# Substitutions in a minibinder directed at a CopG family protein

The binder covered a surface of strands and loops on its target, a CopG family ribbon-helix-helix protein from Bacillota. There, hydrophobic side chains and accessible backbone lay among charged residues, most of them basic.

Target sequence: MATTNITVRLEDFLLDQVDDYCKKNEITRSDLIRNSLLEKLKEPDILQVSEADIKSKIEKSYKLLDINFETQKFIVAKGVRSISFSYELQDNNKQLVIRDSIGRIVQIISML

Starting sequence of the 80-residue minibinder: SKELIRREVLMILYSIQKSEEHSKISQDEKDELDYIVEQVKKIESERILEKIYDYLLYEVPDDIPFSEILSELLKLVAQS

Predicted starting complex, target first:
């Protein structure tokens, strides 16, 4: 793999911090810079989730009566009652968080 | 907020009034649920409203007789 050298100017205080970190962690300046750039430039690991995926996961835990994808609210049957919940995708769409109408978390469902 | 909780409790109670099981209960039981609804509209305590909400969401067993739901709701509204 081809590599290219680059030169950057750093303030003395920052270079001192870099050198202290490298000594403590037993890595080179080049390693630290390369790893930091790779971390900054990596694409987020965002799961692709459709409305159908959300509905399917909810239906596994609840008797779903209605879902509104615009407001992110759904209504379930529990015996004689109809109860309203909300959902929200979190952690790069890997978790479906279910809340009651006053905002308390009821359940977290894995989307994986 | 207290008014959000009240609204959500009332929505659940209205859903019970529309249920198939409600059409099968006695008139006395229907009147009792009407009374509970009217009491919920008047409750000033957010804490009592939240207790009713928690009961309706989490504490009602599946397949419980309708009369037991009414009995517990009556106890809760009486605390207000």

The target's strands contributed Lys78, Arg81, Ser82, Ile83, Phe85, Asp100 and Val106 to the site, and its loops Gly79, Val80, Ser101, Ile102 and Arg104. The binder met them mainly through helices 1 and 4.

All structures and binding changes described here were computational predictions, not observations. Each candidate was made from, and compared with, the best design so far, termed the baseline.

## 1. p.Asp54Phe

For the binder carrying p.Asp54Phe in helix 4, predicted association was disfavored relative to the baseline. Asp54 had formed a salt bridge with target Arg104, which phenylalanine only grazed. Loss of the charge pair probably explained the decline, and aspartate was retained.

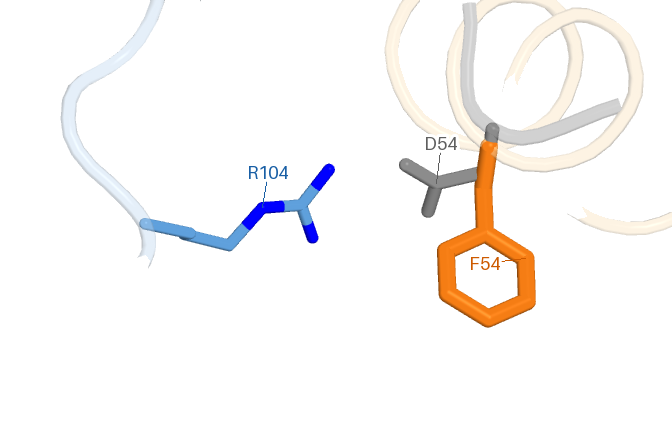
The p.Asp54Phe substitution beside target Arg104, with the old side chain gray, the new one orange and the target residue blue. In every panel, a dashed line is a polar contact in that particular model; the description keeps to bonds found in a majority of the models.

## 2. p.Glu50Leu

Also in helix 4, p.Glu50Leu favored binding in the model. Glu50 had rested against target Ile102 and paired with Arg104, whereas leucine scarcely reached either. Binder Ile12, however, gained contact with target Ile83. The binder may have settled more favorably, although the local contacts did not explain the gain. This candidate became the baseline.

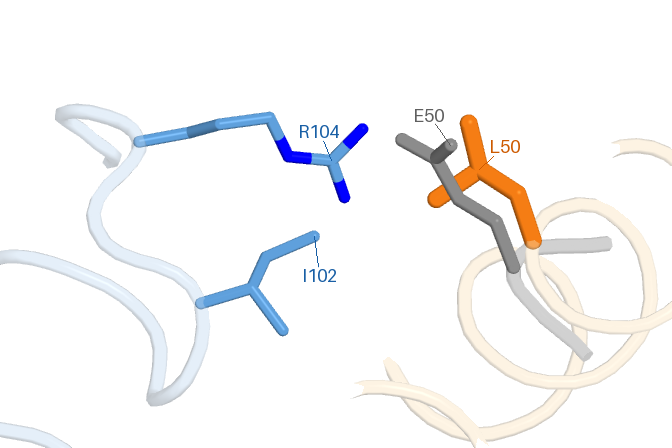
The p.Glu50Leu substitution with target Ile102 and Arg104.

## 3. p.Ile12Tyr

In helix 1, p.Ile12Tyr produced much looser predicted binding than the baseline. Like isoleucine, tyrosine lay against target Arg81 and Ile83. Binder Glu8 gained contact with target Ile102, but binder Ser15 and Ile16 parted from target Ser82 and Val80, respectively. The bulky ring may have displaced its neighbors from the surface, and it was not kept.

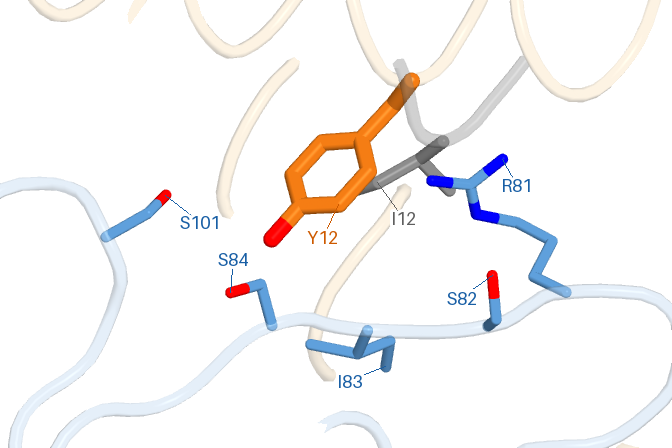
The p.Ile12Tyr substitution among target Arg81, Ser82, Ile83, Ser84 and Ser101.

## 4. p.Tyr58Ile

Introduced into helix 4, p.Tyr58Ile was a setback for computed binding. Tyr58 had hydrogen-bonded to target Asp100 and covered Val106. Isoleucine exchanged both contacts for a backbone hydrogen bond to target Arg81, while binder Tyr53 lost a hydrogen bond to target Ser101. The shorter, branched side chain apparently could not replace the ring, so tyrosine stayed.

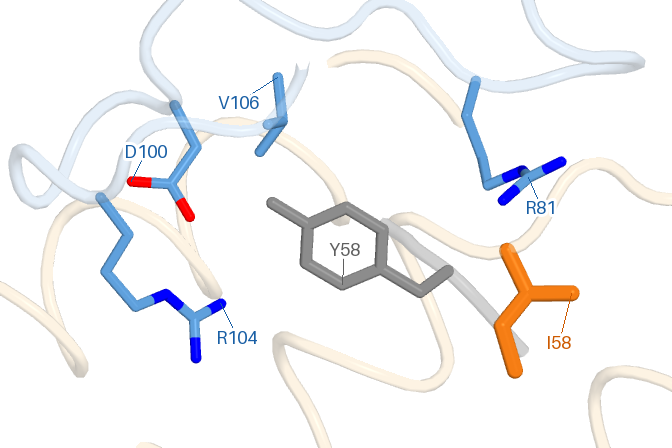
The p.Tyr58Ile substitution with target Arg81, Asp100, Arg104 and Val106.

## 5. p.Val60Ala

Predicted binding by the p.Val60Ala variant surpassed that of the baseline. In the loop after helix 4, Val60 had leaned on target Arg81. Ala60 and binder Pro61 instead hydrogen-bonded to that arginine through their backbones, and binder Asp62 gained packing and a salt bridge with target Lys78. A smaller side chain plausibly let the loop approach more closely. Ala60 joined Leu50 in the baseline.

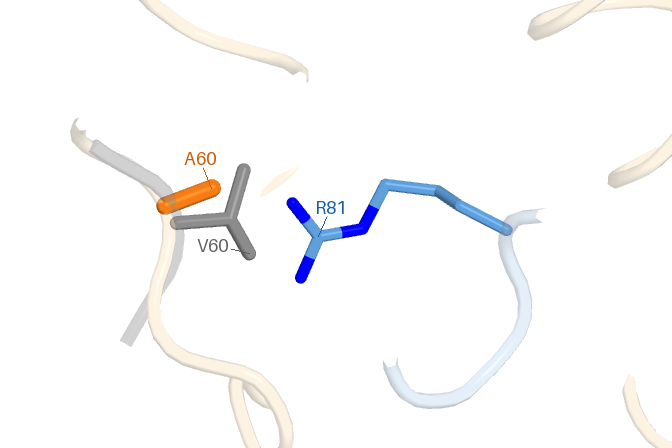
The p.Val60Ala substitution beside target Arg81.

## 6. p.Ala60Arg

In the model, p.Ala60Arg appeared to impair binding severely. Arginine preserved the loop's backbone hydrogen bond to target Arg81 but pressed a positive side chain against it. Binder Ile12 lost its packing and Ser15 its hydrogen bond, although binder Glu8 and Tyr58 gained hydrophobic partners. Bulk and charge repulsion probably both contributed, and alanine was retained.

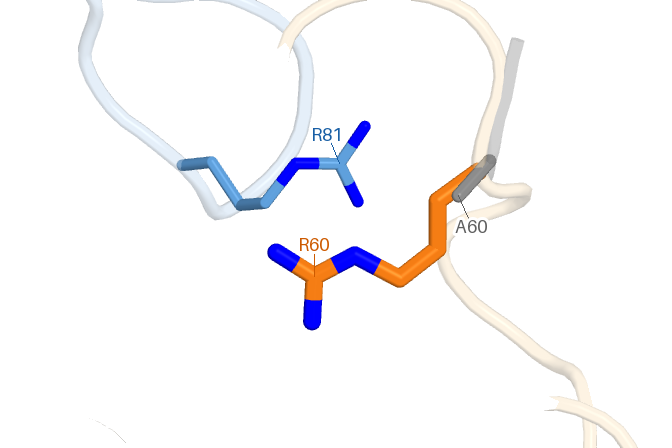
The p.Ala60Arg substitution near target Arg81, with the old binder superimposed on the new pose.

## 7. p.Ile69Met

With p.Ile69Met in helix 5, predicted association was on par with the baseline. Isoleucine had only brushed target Arg81, and methionine made similarly marginal contact with Val80 and Arg81. Neither seemed to contribute much, and the baseline stood.

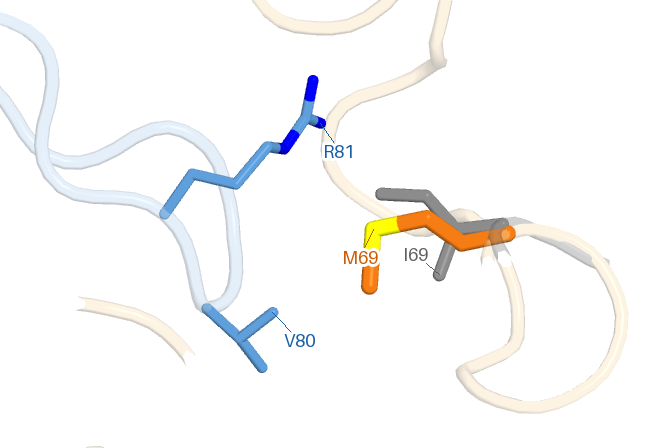
The p.Ile69Met substitution with target Val80 and Arg81.

## 8. p.Ile16Leu

Within helix 1, p.Ile16Leu had a neutral influence on modelled binding and was not adopted. Both isomers sat against target Val80 and Arg81. Binder Glu8 gained contact with target Ile102, while binder Ile12 left target Arg81 and binder Ser15 lost its hydrogen bond and packing with target Ser82. That serine pairing therefore seemed dispensable here.

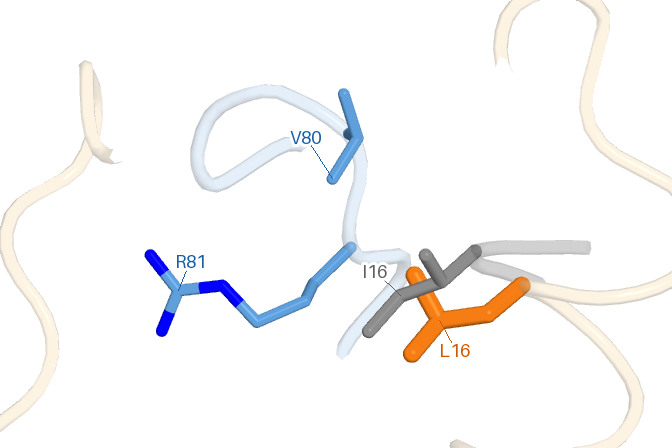
The p.Ile16Leu substitution beside target Val80 and Arg81.

## 9. p.Tyr58Phe

Compared with the baseline, p.Tyr58Phe produced equivalent predicted binding. Removing the hydroxyl from this helix 4 residue abolished its hydrogen bond to target Asp100, but the ring remained on Val106. Binder Tyr53 again lost a bond to target Ser101. Set beside the isoleucine result, this suggested that the ring mattered more than either bond. Tyr58 was kept.

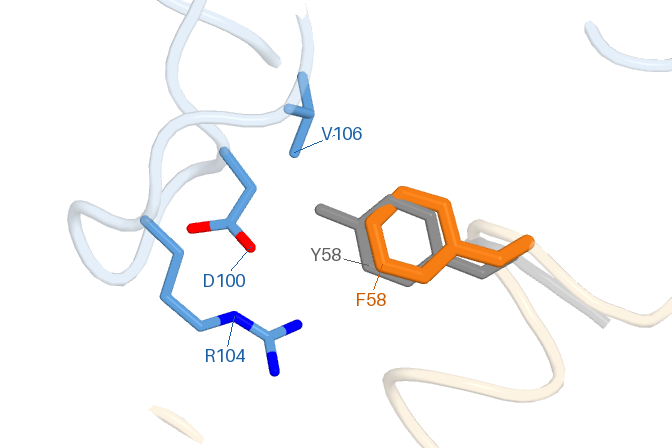
The p.Tyr58Phe substitution with target Asp100, Arg104 and Val106.

## 10. p.Ile12Leu

Placed in helix 1, p.Ile12Leu was detrimental to computed binding. Leucine maintained contact with target Ile83 but not Arg81, while binder Glu8 gained contact with target Ile102. Because the isomers share size and hydrophobic character, the position of the branch probably mattered. Isoleucine remained.

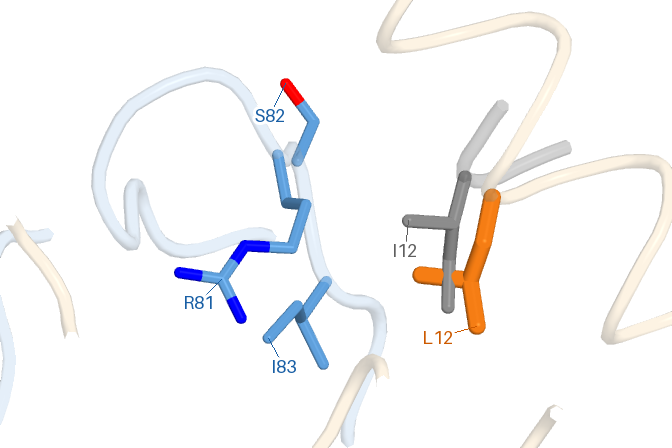
The p.Ile12Leu substitution among target Arg81, Ser82 and Ile83.

## 11. p.Ser19Tyr

Modelled binding by the p.Ser19Tyr variant resembled that of the baseline. This loop serine had hardly reached target Val80. Tyrosine settled against it, but binder Glu21 lost its own contact there. One contact apparently replaced another, and the substitution was not carried forward.

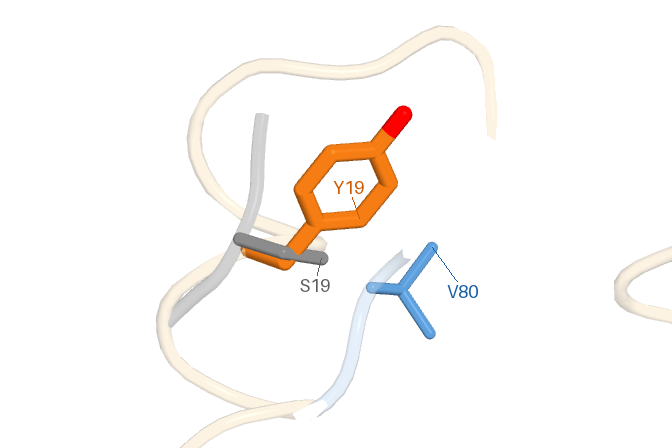
The p.Ser19Tyr substitution beside target Val80.

## 12. p.Ile12Arg

The p.Ile12Arg substitution was predicted to impair binding greatly. Arginine still touched target Arg81, now bringing like charges together, and gave up Ile83. Binder Ser15 and Ile16 separated from target Ser82 and Val80, respectively, and new contacts by binder Glu8 and Tyr58 did not compensate. Poor fit, compounded by repulsion, likely disturbed helix 1. The baseline was unchanged.

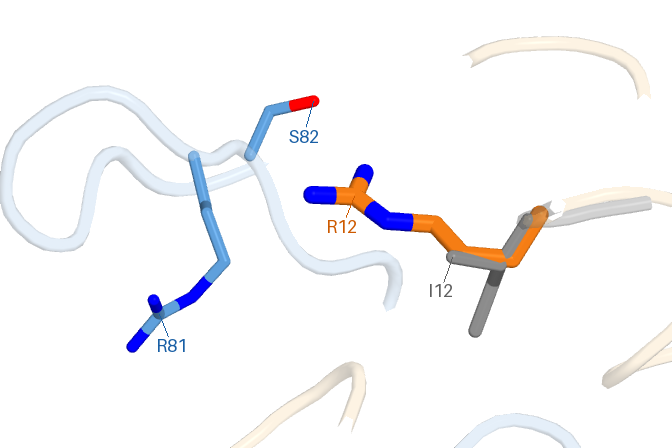
The p.Ile12Arg substitution near target Arg81 and Ser82, with the old binder superimposed on the new pose.

## 13. p.Ala60Glu

For the binder carrying p.Ala60Glu, computed association was strongly disfavored. Despite its complementary charge, glutamate merely skimmed target Lys78 and Arg81 and lost alanine's backbone hydrogen bond. Binder Glu59 and Pro61 gained contacts, but binder Tyr58 disengaged from target Asp100 and Val106, and binder Tyr53 lost a bond to target Ser101. Valine, arginine and glutamate had all trailed alanine, suggesting that small size mattered most in this loop position. Ala60 stayed.

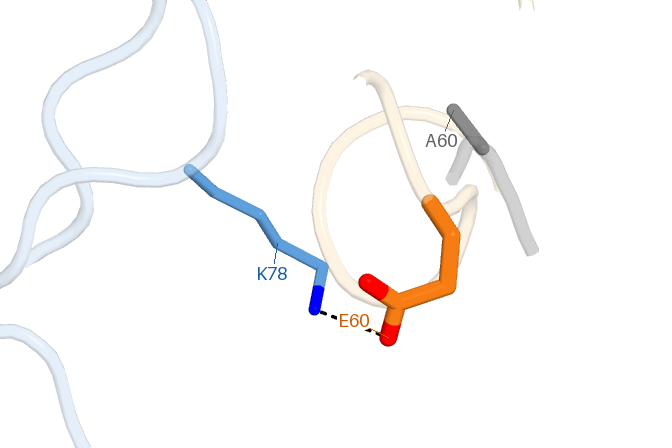
The p.Ala60Glu substitution near target Lys78, with the old binder superimposed on the new pose.

## 14. p.Leu74Lys

In helix 5, p.Leu74Lys had a neutral influence on predicted binding and was not kept. Neither residue engaged the target consistently, which probably explained why the added charge was tolerated.

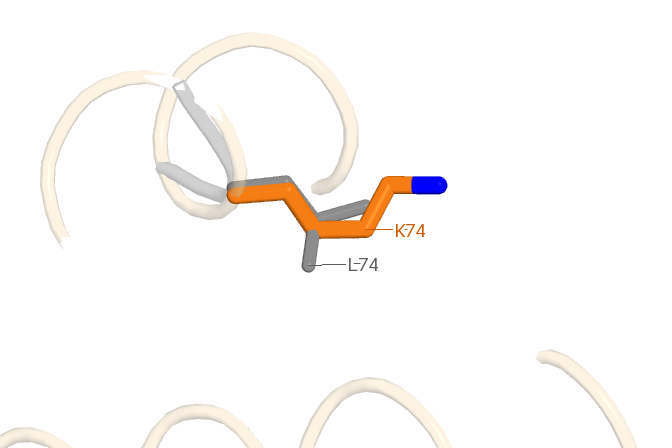
The p.Leu74Lys substitution, with no target residue near enough to be shown.

## 15. p.Ile5Gln

In helix 1, p.Ile5Gln gave modelled binding equivalent to the baseline. Both residues lay against target Ile102, so glutamine's methylene groups may have supplied enough nonpolar surface. Ile5 was retained.

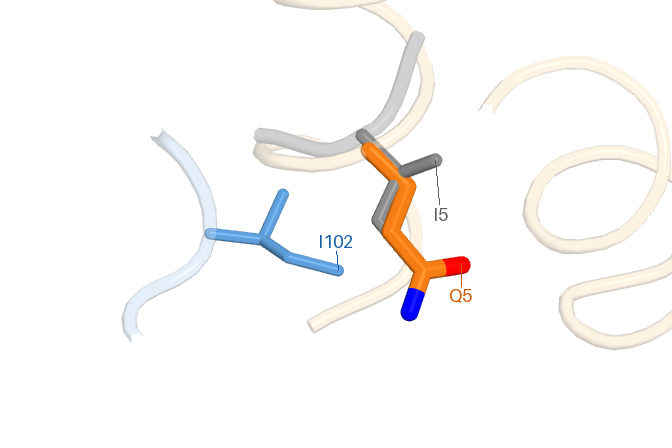
The p.Ile5Gln substitution beside target Ile102.

## 16. p.Asp62Pro

Introduced into the loop after helix 4, p.Asp62Pro was a neutral change for predicted binding. Proline stayed against target Lys78 but lost aspartate's salt bridge and, lacking an amide hydrogen, could not donate a backbone hydrogen bond; the bond to target Gly79 disappeared. Binder Ile12 also left target Ile83. New contacts may have compensated, as binder Leu57 bonded through its backbone to target Lys78 and binder Ile69 met target Arg81. Asp62 remained.

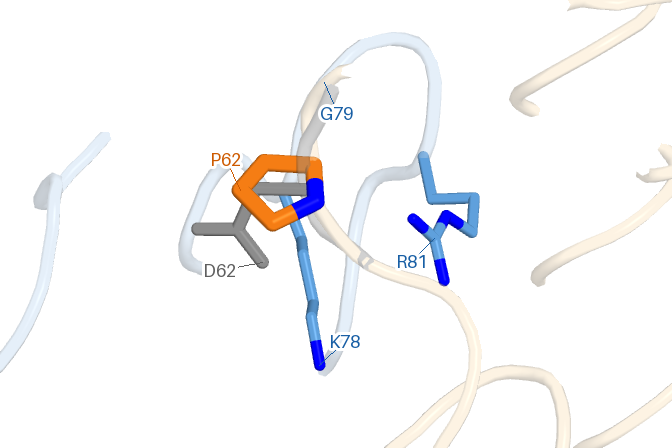
The p.Asp62Pro substitution with target Lys78, Gly79 and Arg81.

## 17. p.Pro61Glu

Computed binding by the p.Pro61Glu variant resembled that of the baseline. Both loop residues hydrogen-bonded to target Arg81 through the backbone, an interaction seemingly indifferent to this exchange of side chains. Proline was kept.

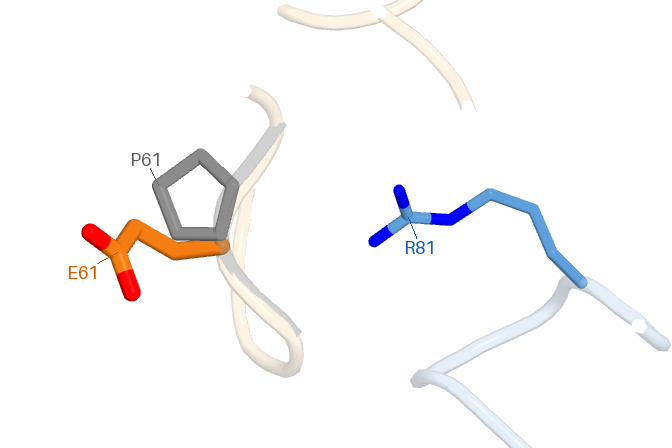
The p.Pro61Glu substitution beside target Arg81.

## The final design and the preferences of the target

The best design was candidate 5, which combined p.Glu50Leu and p.Val60Ala. Its predicted binding was far better than that of the starting design, and its interface was modelled with confidence.

Final sequence: SKELIRREVLMILYSIQKSEEHSKISQDEKDELDYIVEQVKKIESERILLKIYDYLLYEAPDDIPFSEILSELLKLVAQS

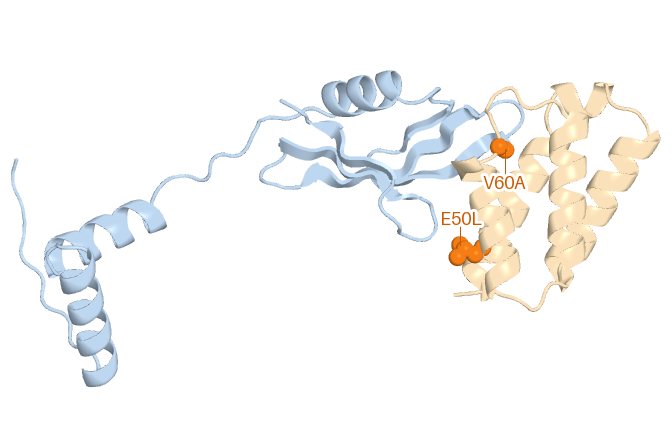
The final complex, with the target pale blue, the binder pale orange and the side chains from p.Glu50Leu and p.Val60Ala as orange spheres.

The predictions favored a binder fitted closely around target Arg81. Binder position 12 was best served by isoleucine, lying against target Arg81 and Ile83. At binder position 60 they favored a small alanine, with the loop backbone bonding to target Arg81. In helix 4 they favored aspartate at 54, paired with target Arg104, an aromatic ring at 58 over target Val106, and leucine over glutamate at 50. Binder Glu8, Tyr53, Leu56 and Leu57 also supported the interface but were not varied, while positions 5, 16, 19, 61, 62, 69 and 74 each tolerated the substitution tried.

The predictions argued against enlarging or reshaping binder residue 12, placing long side chains of either charge at 60, bringing positive charge close to target Arg81, and removing the binder's acid at 54 or its ring at 58.